The binder covers a broad surface of its target: a helical face near the N-terminus, an exposed strand near the C-terminus, and loops rich in hydrophobic side chains. The target is the hydrogenase maturation factor HypA from an unclassified Candidatus Bathyarchaeota.

Target sequence: MTLAAYMHELSMASNIIDIAIQEAKKRNATSVFEVNLVVGKYSMLGLVQLRYCYDLLIKNTLLENSKLNMEHEDGKIHCDKCKYEGPIQLKDDPEYHIIFPTLVCPKCGKPAEIISGRDCYIKSLRVKT

Starting minibinder, 92 residues: QEVEILSDGRLRLRPRRLNRLDAAPETEEGLRRMIELQRFFAKLMAESVSSEEDEAEFLRAFATFQKNHPGDITEEDIREFAARFLERKAAQ

Here is the predicted structure of the unmutated complex.
């Protein structure tokens, strides 16, 4: 059963596909076998949803029949105020009934910056030329 | 010939322009807004299509819409998209 697709995952999959096609074409590839992706744990991407969107959008493209491989990247926050650095904290939001990263320093309570684990990027492609 | 194209890990998935749907929000307010838009989108899609094939078509069309949309996507933009999608389906 397909969950309702999320706009974030759909947009990300579209960008992944565009970048992969562009890079493959630069190398005169005739097909792409694998797209190897690193997904930050706090990119707000559901991996099941991302794979669904990817599989949906590769039809009739250079990436048709390609395999999307995904690995996680852990996240960290940094607080400019107290110089805290550590793992991203999670909280339950009762109004939205979801668990998401807190954007505040657990030590001082001031806003903190996510310095890793928020991004998504292509690690490598495997192609046929 | 099979070739592996290695990246230094820096083929970043950047928003093409001002489309923020493909980037994690930087604030809690931004995150809540993204979730609200996603819930609105999911509700509208469920009201607009009923089969897996139509859902796939809706999503593919929306992917093109959001790629070409200047600036942030609003609920009104999604409503207009869905209305146009339904008009095209009815014309088939």
């Amino acid at each position: 059963m397909t969950l309702a697709a999320y706009m974030h995952e759909l947009s990300m999959a579209s960008n992944i596909i565009d970048i992969a096609i562009q890079e493959a074409k630069k190398r005169n590839a005739t097909s792409v076998f694998e797209v190897n992706l690193v997904v930050g744990k706090y990119s707000m991407l559901g991996l099941v949803q991302l794979r669904y969107c990817y599989d949906l959008l590769i039809k009739n493209t250079l990436l048709e029949n390609s395999k999307l491989n995904m690995e996680h990247e852990d996240g960290k926050i940094h607080c400019d105020k107290c110089k805290y650095e550590g793992p991203i904290q999670l909280k339950d939001d009762p109004e939205y009934h979801i668990i998401f990263p807190t954007l505040v320093c657990p030590k001082c309570g001031k806003p903190a910056e996510i310095i890793s684990g928020r991004d998504c990027y292509i690690k490598s492609l495997r192609v046929k030329t | 010939q099979e070739v592996e194209i290695l990246s230094d890990g820096r083929l970043r998935l950047r928003p093409r322009r001002l489309n923020r749907l493909d980037a994690a929000p930087e604030t809690e307010e931004g995150l809540r807004r993204m979730i609200e838009l996603q819930r609105f989108f999911a509700k509208l899609m469920a009201e607009s299509v009923s089969s897996e094939e139509d859902e796939a078509e809706f999503l593919r069309a929306f992917a093109t819409f959001q790629k070409n949309h200047p600036g942030d996507i609003t609920e009104e933009d999604i409503r207009e998209f869905a209305a146009r999608f339904l008009e095209r389906k009815a014309a088939q």

Every structure and every effect on binding described here comes from computation, not experiment.

## Round 1: Leu11Phe and Glu28Lys

How does Leu11Phe with Glu28Lys compare with the starting design? It is predicted to match it, so the start remains the running best. On the binder's second strand, Phe11 trades target Glu23 and Ile122 for Arg27. In its first helix, Lys28 loses a salt bridge to target Lys91, while Arg32 gains one to target Glu95. These exchanges may cancel.

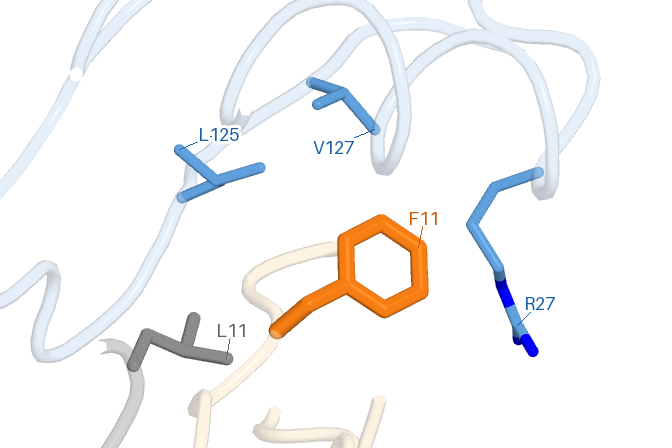
Leu11Phe near target Arg27, Leu125 and Val127, with the old binder overlaid on the new pose, the old side chain gray, the new orange and the target blue. The close-ups each come from a single predicted structure, whose polar contacts are dashed; the discussion ignores those that don't recur across predictions.

## Round 2: Leu6Thr and Phe41Trp

Does binding get worse or better with Leu6Thr and Phe41Trp? Far worse, the prediction says. Binder Leu6 has only glancing contacts to lose. In the first helix, Trp41 keeps the phenylalanine's contact with target Met7 and adds Ala5. The larger ring may fit poorly, but the contacts do not explain the drop.

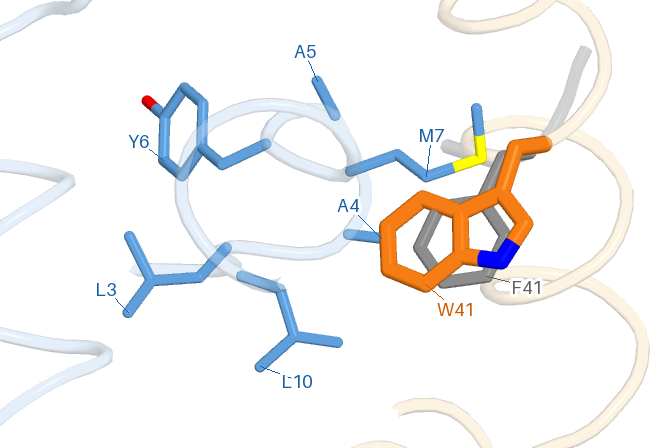
Phe41Trp beside target Ala5, Tyr6, Met7 and Leu10.

## Round 3: Leu6Thr and Leu11Val

Is it true that Leu6Thr with Leu11Val binds about as well as the running best? True, as modelled, and neither change is kept. Valine suits strands, and binder Val11 rests against target Leu125 and pairs with its backbone. Since Thr6 is tolerated here, suspicion for the previous loss falls on Trp41.

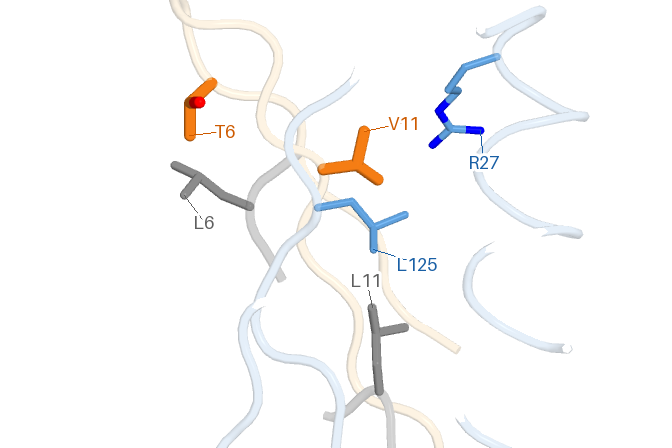
Leu11Val and Leu6Thr with target Arg27 and Leu125, the old binder overlaid on the new pose.

## Round 4: Ser7Glu and Leu21Asp

What do Ser7Glu and Leu21Asp do to binding? They leave it essentially unchanged in the prediction. Both loop positions disengage: Ser7 had a backbone hydrogen bond to target Lys123, and Leu21 grazed target His8 and Ser11. A new salt bridge from binder Arg17 to target Asp119 may compensate.

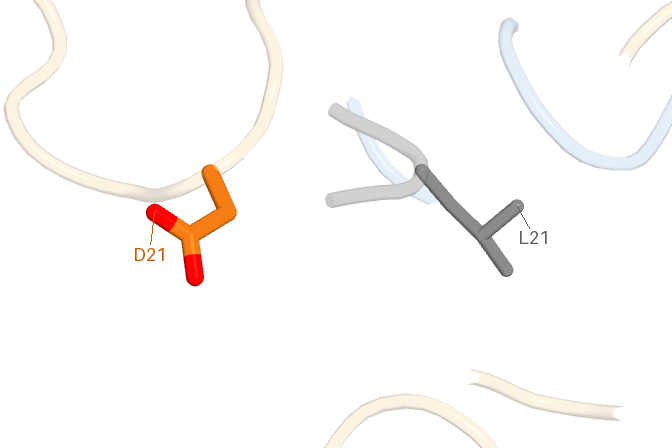
Leu21Asp, with the old binder overlaid and no target residue close enough to draw.

## Round 5: Glu36Trp and Ala63Ile

How does Glu36Trp with Ala63Ile measure up? It is predicted to fall far below the running best. In the first helix, Trp36 loses the glutamate's hydrogen bond to target Tyr96. In the second, Ile63 keeps target Leu10 but exchanges Leu57 for Ser14, and binder Phe62 comes off Leu10. Crowding, the lost bond or both could be responsible.

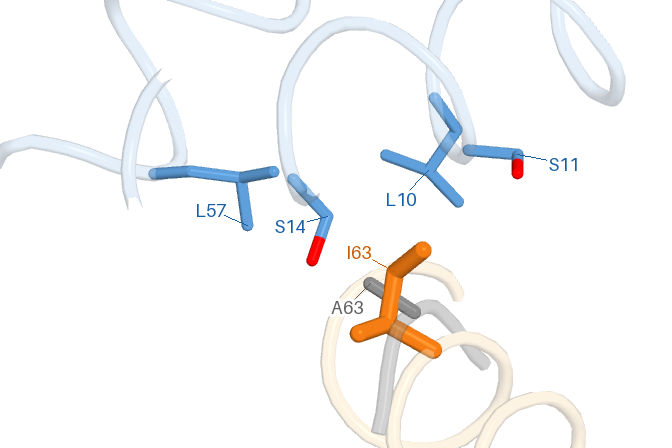
Ala63Ile among target Leu10, Ser11, Ser14 and Leu57.

## Round 6: Leu21Ala and Thr27Met

Is binding better or worse with the loop changes Leu21Ala and Thr27Met? Worse, as computed. Met27 reaches target Leu103 and Ile114, but the binder shifts and its Asp22 lets go of target Met12 and Asn15. The added hydrophobic contact apparently fails to cover the cost.

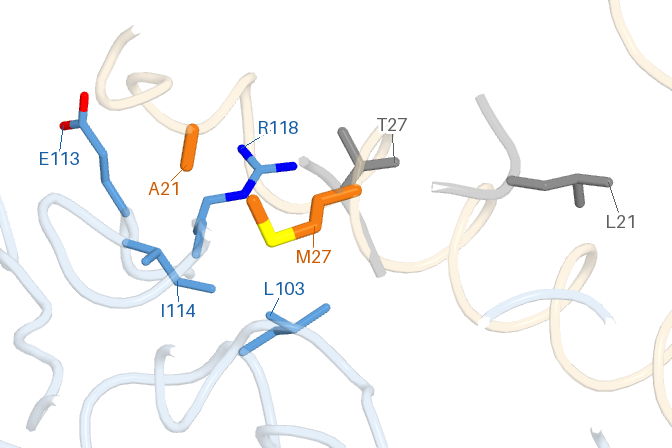
Leu21Ala and Thr27Met with target Leu103, Ile114 and Arg118, the old binder overlaid.

## Round 7: Leu18Tyr and Arg39Ala

True or false: Leu18Tyr with Arg39Ala equals the running best? False; it is predicted to bind better, and both changes carry forward. Loop position 18 makes no lasting contact either way, and Ala39 in the first helix still meets target Tyr96. The benefit may be indirect: binder Glu2 and Arg14 gain salt bridges to target Arg126 and Asp119, respectively. Neither change can be credited alone.

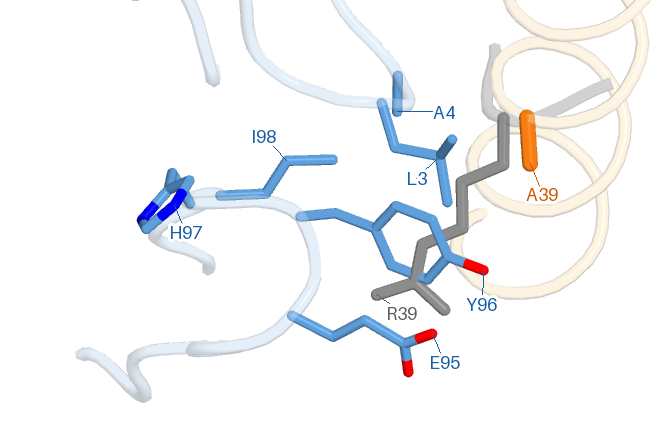
Arg39Ala near target Glu95, Tyr96, His97 and Ile98.

## Round 8: Arg60Ser and Lys67Ile

How would you characterise binding after Arg60Ser and Lys67Ile? It is predicted to be greatly impaired. Both sit in the second helix. Ser60 only brushes target Leu56, where the long arginine lay, and uncharged Ile67 cannot keep the salt bridge to target Asp18. The bridge from binder Arg14 to target Asp119 also goes.

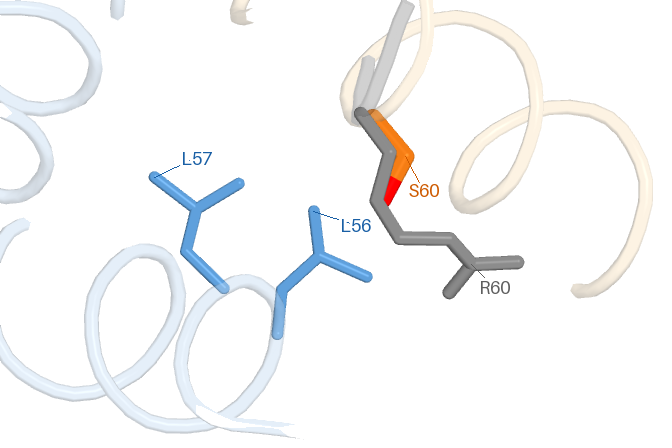
Arg60Ser beside target Leu56 and Leu57.

## Round 9: Leu21Lys and Leu31Phe

Where does Leu21Lys with Leu31Phe stand against the running best? About level in the prediction, so it is set aside. In the first helix, Phe31 keeps target Met44 and Phe100 and adds Pro101 and Leu103, suggesting room for a ring. However, the binder moves, and Lys21 gives up the hold on target Met7 and His8 that Leu21 has in the running best.

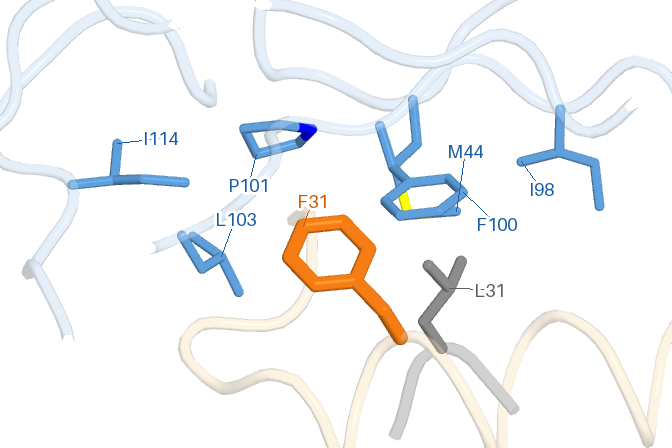
Leu31Phe among target Met44, Phe100, Pro101 and Leu103.

## Round 10: Glu2Asp and Leu13Met

Do Glu2Asp and Leu13Met weaken or strengthen predicted binding? Most likely neither. The shorter Asp2 loses target Phe33 and Arg126. On the second strand, Met13 stays against target Ile122 and bonds to the backbone of Lys123. Backbone pairing fades at the binder's N-terminus and appears along this strand, seemingly an even trade.

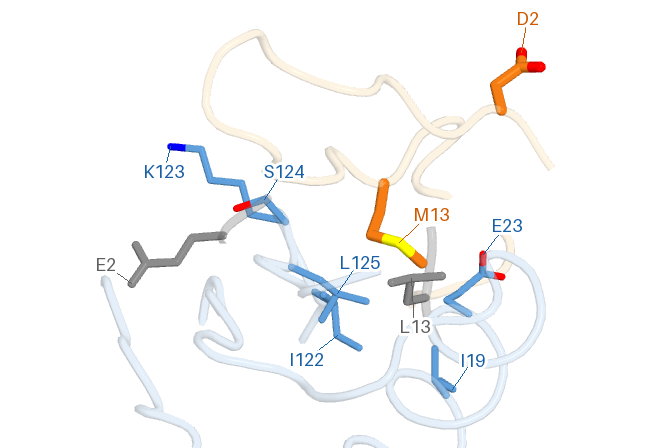
Leu13Met and Glu2Asp with target Glu23, Ile122 and Lys123, the old binder overlaid.

## Round 11: Leu21His and Gln66Gly

Is it fair to say that Leu21His with Gln66Gly matches the running best? No; its modelled binding is worse. His21 loses target Met7 and His8, Gly66 loses target Ser11, and the pose shifts. Glycine may also loosen the binder's second helix.

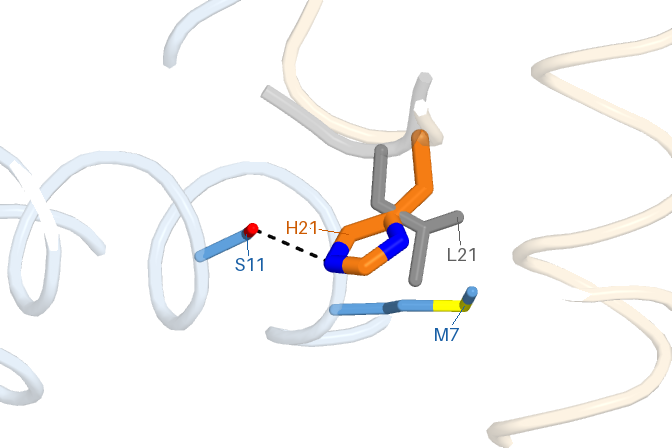
Leu21His near target Met7 and Ser11.

## Round 12: Ala24Ser and Thr27Ile

What becomes of binding with Ala24Ser and Thr27Ile? It suffers a large predicted loss. Binder Ala24 nestles against target Ser43 and Arg118, whereas neither new loop residue holds a steady contact. The binder shifts and loses backbone bonds to target Val127 and Thr129. Polar serine may suit this niche poorly, though Ile27 could contribute.

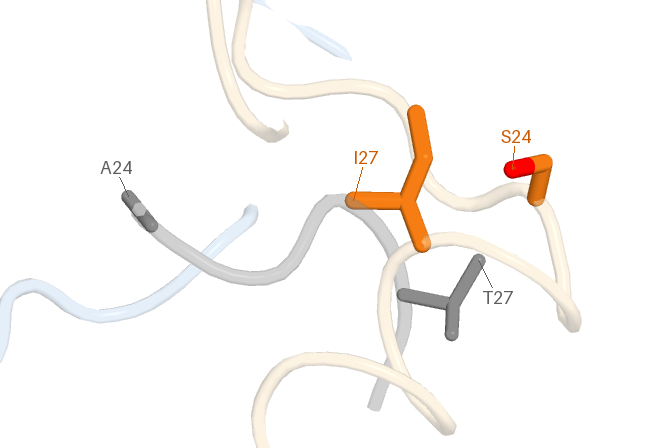
Ala24Ser and Thr27Ile, with the old binder overlaid and no target residue close enough to draw.

## Round 13: Arg16Tyr and Lys67Leu

How does Arg16Tyr with Lys67Leu fare? It is expected to underperform the running best by a wide margin. Binder Arg16, in a loop, and Lys67 both form salt bridges with target Asp18, and neither replacement can. Together with round 8, this suggests that Asp18 needs a positive partner.

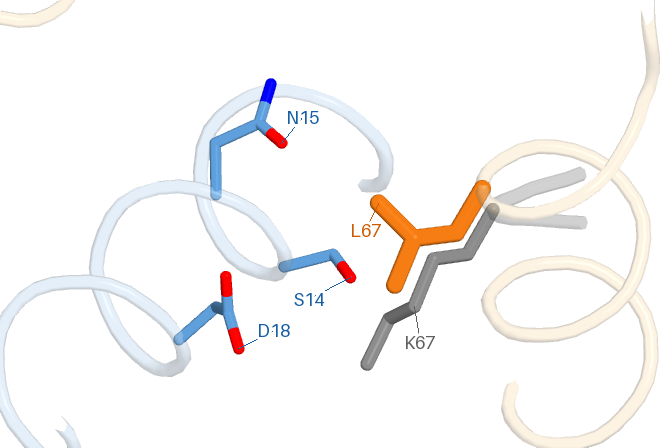
Lys67Leu beside target Ser14, Asn15 and Asp18.

## Round 14: Ala23Val and Phe62Ile

Would you expect better or worse binding from Ala23Val and Phe62Ile? The computed answer is far worse. Beforehand, binder loop residue Ala23 skims target His8, and Phe62 lies against target Met7 and Leu10. The variant has no reliable predicted placement, so its contacts cannot explain the result.

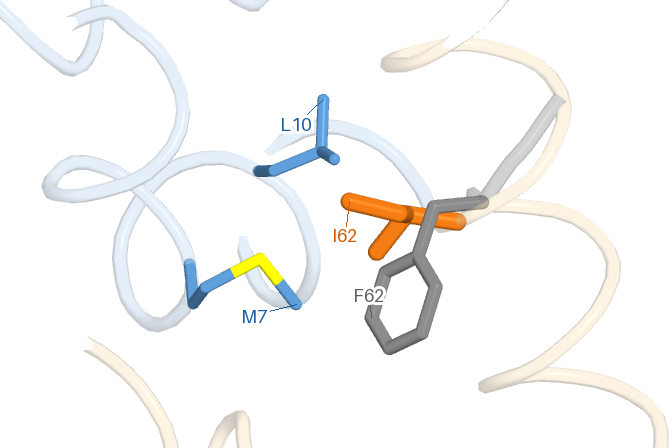
Phe62Ile with target Met7 and Leu10.

## Round 15: Asp22Glu and Phe62Gln

True or false: Asp22Glu and Phe62Gln make little difference? False; predicted binding is worse. The pose shifts, Glu22 loses the loop's hydrogen bonds to target Ser11 and Asn15, and Gln62 keeps target Leu10 but not Met7. Both variants lacking Phe62 do poorly, hinting that its ring matters, although each carries another change.

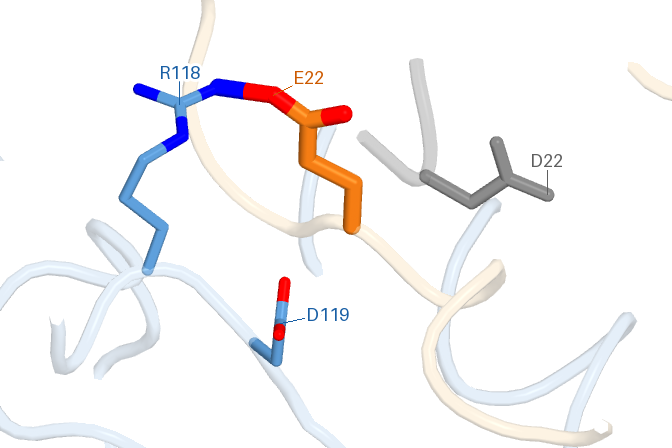
Asp22Glu with target Arg118 and Asp119, the old binder overlaid.

## Round 16: Asp22Arg and Gln38Glu

What is the outcome of Asp22Arg with Gln38Glu? Modelled binding is about unchanged, and the running best stays. In a shifted pose, Arg22 leaves target Ser11 and Asn15 for a salt bridge with Asp119. In the first helix, Glu38 hydrogen-bonds to the backbone of target Met7 and His8 but sits near Glu9, where repulsion may offset any gain.

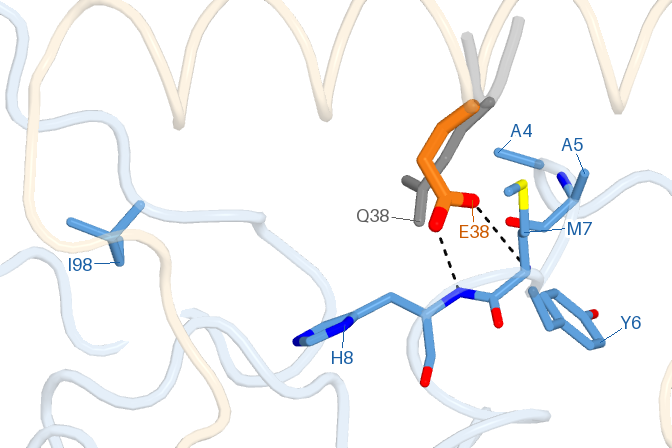
Gln38Glu near target Tyr6, Met7, His8 and Ile98.

## Round 17: Leu21His and Ala24Val

How does Leu21His with Ala24Val compare with the running best? It is predicted to outperform it, and both changes are kept. Val24 retains target Ser43 and Arg118, adds Met44 and makes a backbone hydrogen bond to Arg118. The binder shifts, releasing its N-terminal tip, and His21 again has no lasting contact. Valine's extra hydrophobic surface is the likelier cause, though it is not tested alone.

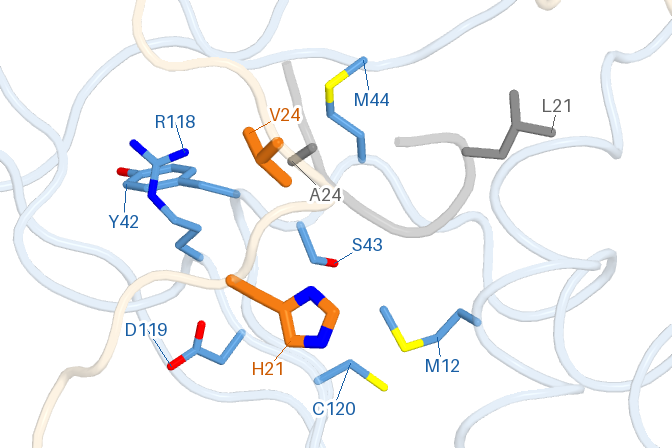
Ala24Val and Leu21His with target Ser43, Met44 and Arg118.

## Round 18: Arg10Gln and Glu52Gln

Do Arg10Gln and Glu52Gln help or hurt predicted binding? Most likely neither, so they are not kept. On the second strand, Gln10 loses the arginine's contacts with target Leu125 and Arg126, which appear dispensable. Binder position 52, in the second helix, has no steady contact before or after.

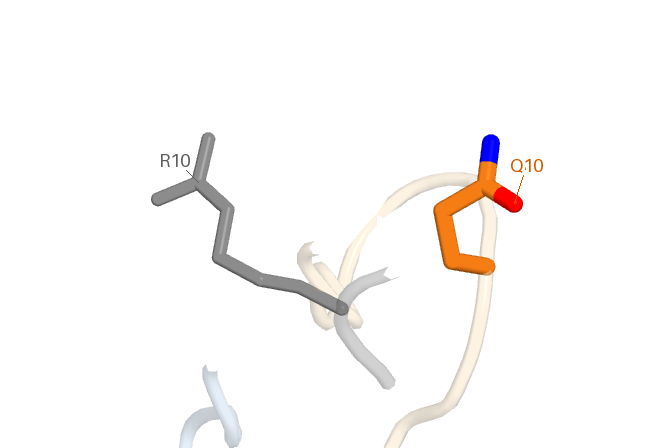
Arg10Gln, with the old binder overlaid and no target residue close enough to draw.

## What the predictions favor

The best design overall carries Leu18Tyr, Leu21His, Ala24Val and Arg39Ala. It is predicted to bind better than the start, with a confidently modelled interface.

Final sequence: QEVEILSDGRLRLRPRRYNRHDAVPETEEGLRRMIELQAFFAKLMAESVSSEEDEAEFLRAFATFQKNHPGDITEEDIREFAARFLERKAAQ

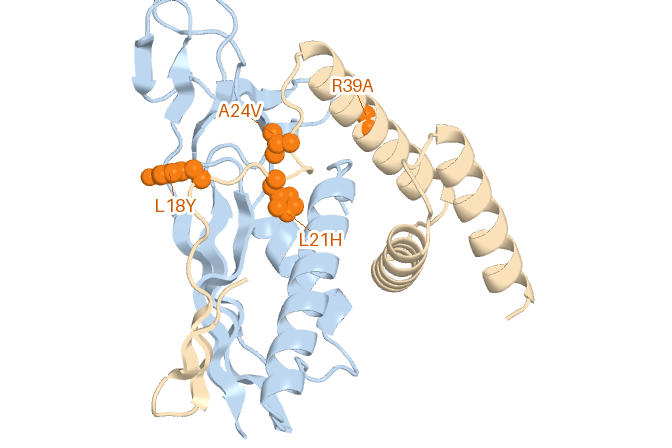
The final complex, with the target pale blue, the binder pale orange and side chains that differ from the start as orange spheres.

On the target's helical face, the predictions favor a close hydrophobic fit. Binder Leu37, Phe41, Phe62, Ile73 and Ile78 gather around target Met7, while binder Leu59, Phe62 and a small Ala63 cover target Leu10. Polar contacts border this patch, with binder Gln38 at the backbone of target His8, Gln66 at target Ser11 and a positive Lys67 opposite target Asp18.

Against the target's loops, they favor nonpolar side chains: Val24 by target Ser43, Met44 and Arg118, leucine or phenylalanine at 31 by target Met44 and Phe100, and Ile35 by target Ile98. Alanine suffices at 39. The target's exposed strand is more forgiving, pairing with the binder's backbone and accepting various hydrophobic residues at binder positions 11 and 13.

Because the changes come in pairs, the cautions are inferences. The predictions argue against removing the binder's positive charge near target Asp18, replacing Phe62, enlarging positions 41 or 63, shortening positions 60 or 66, or putting a polar residue at 24.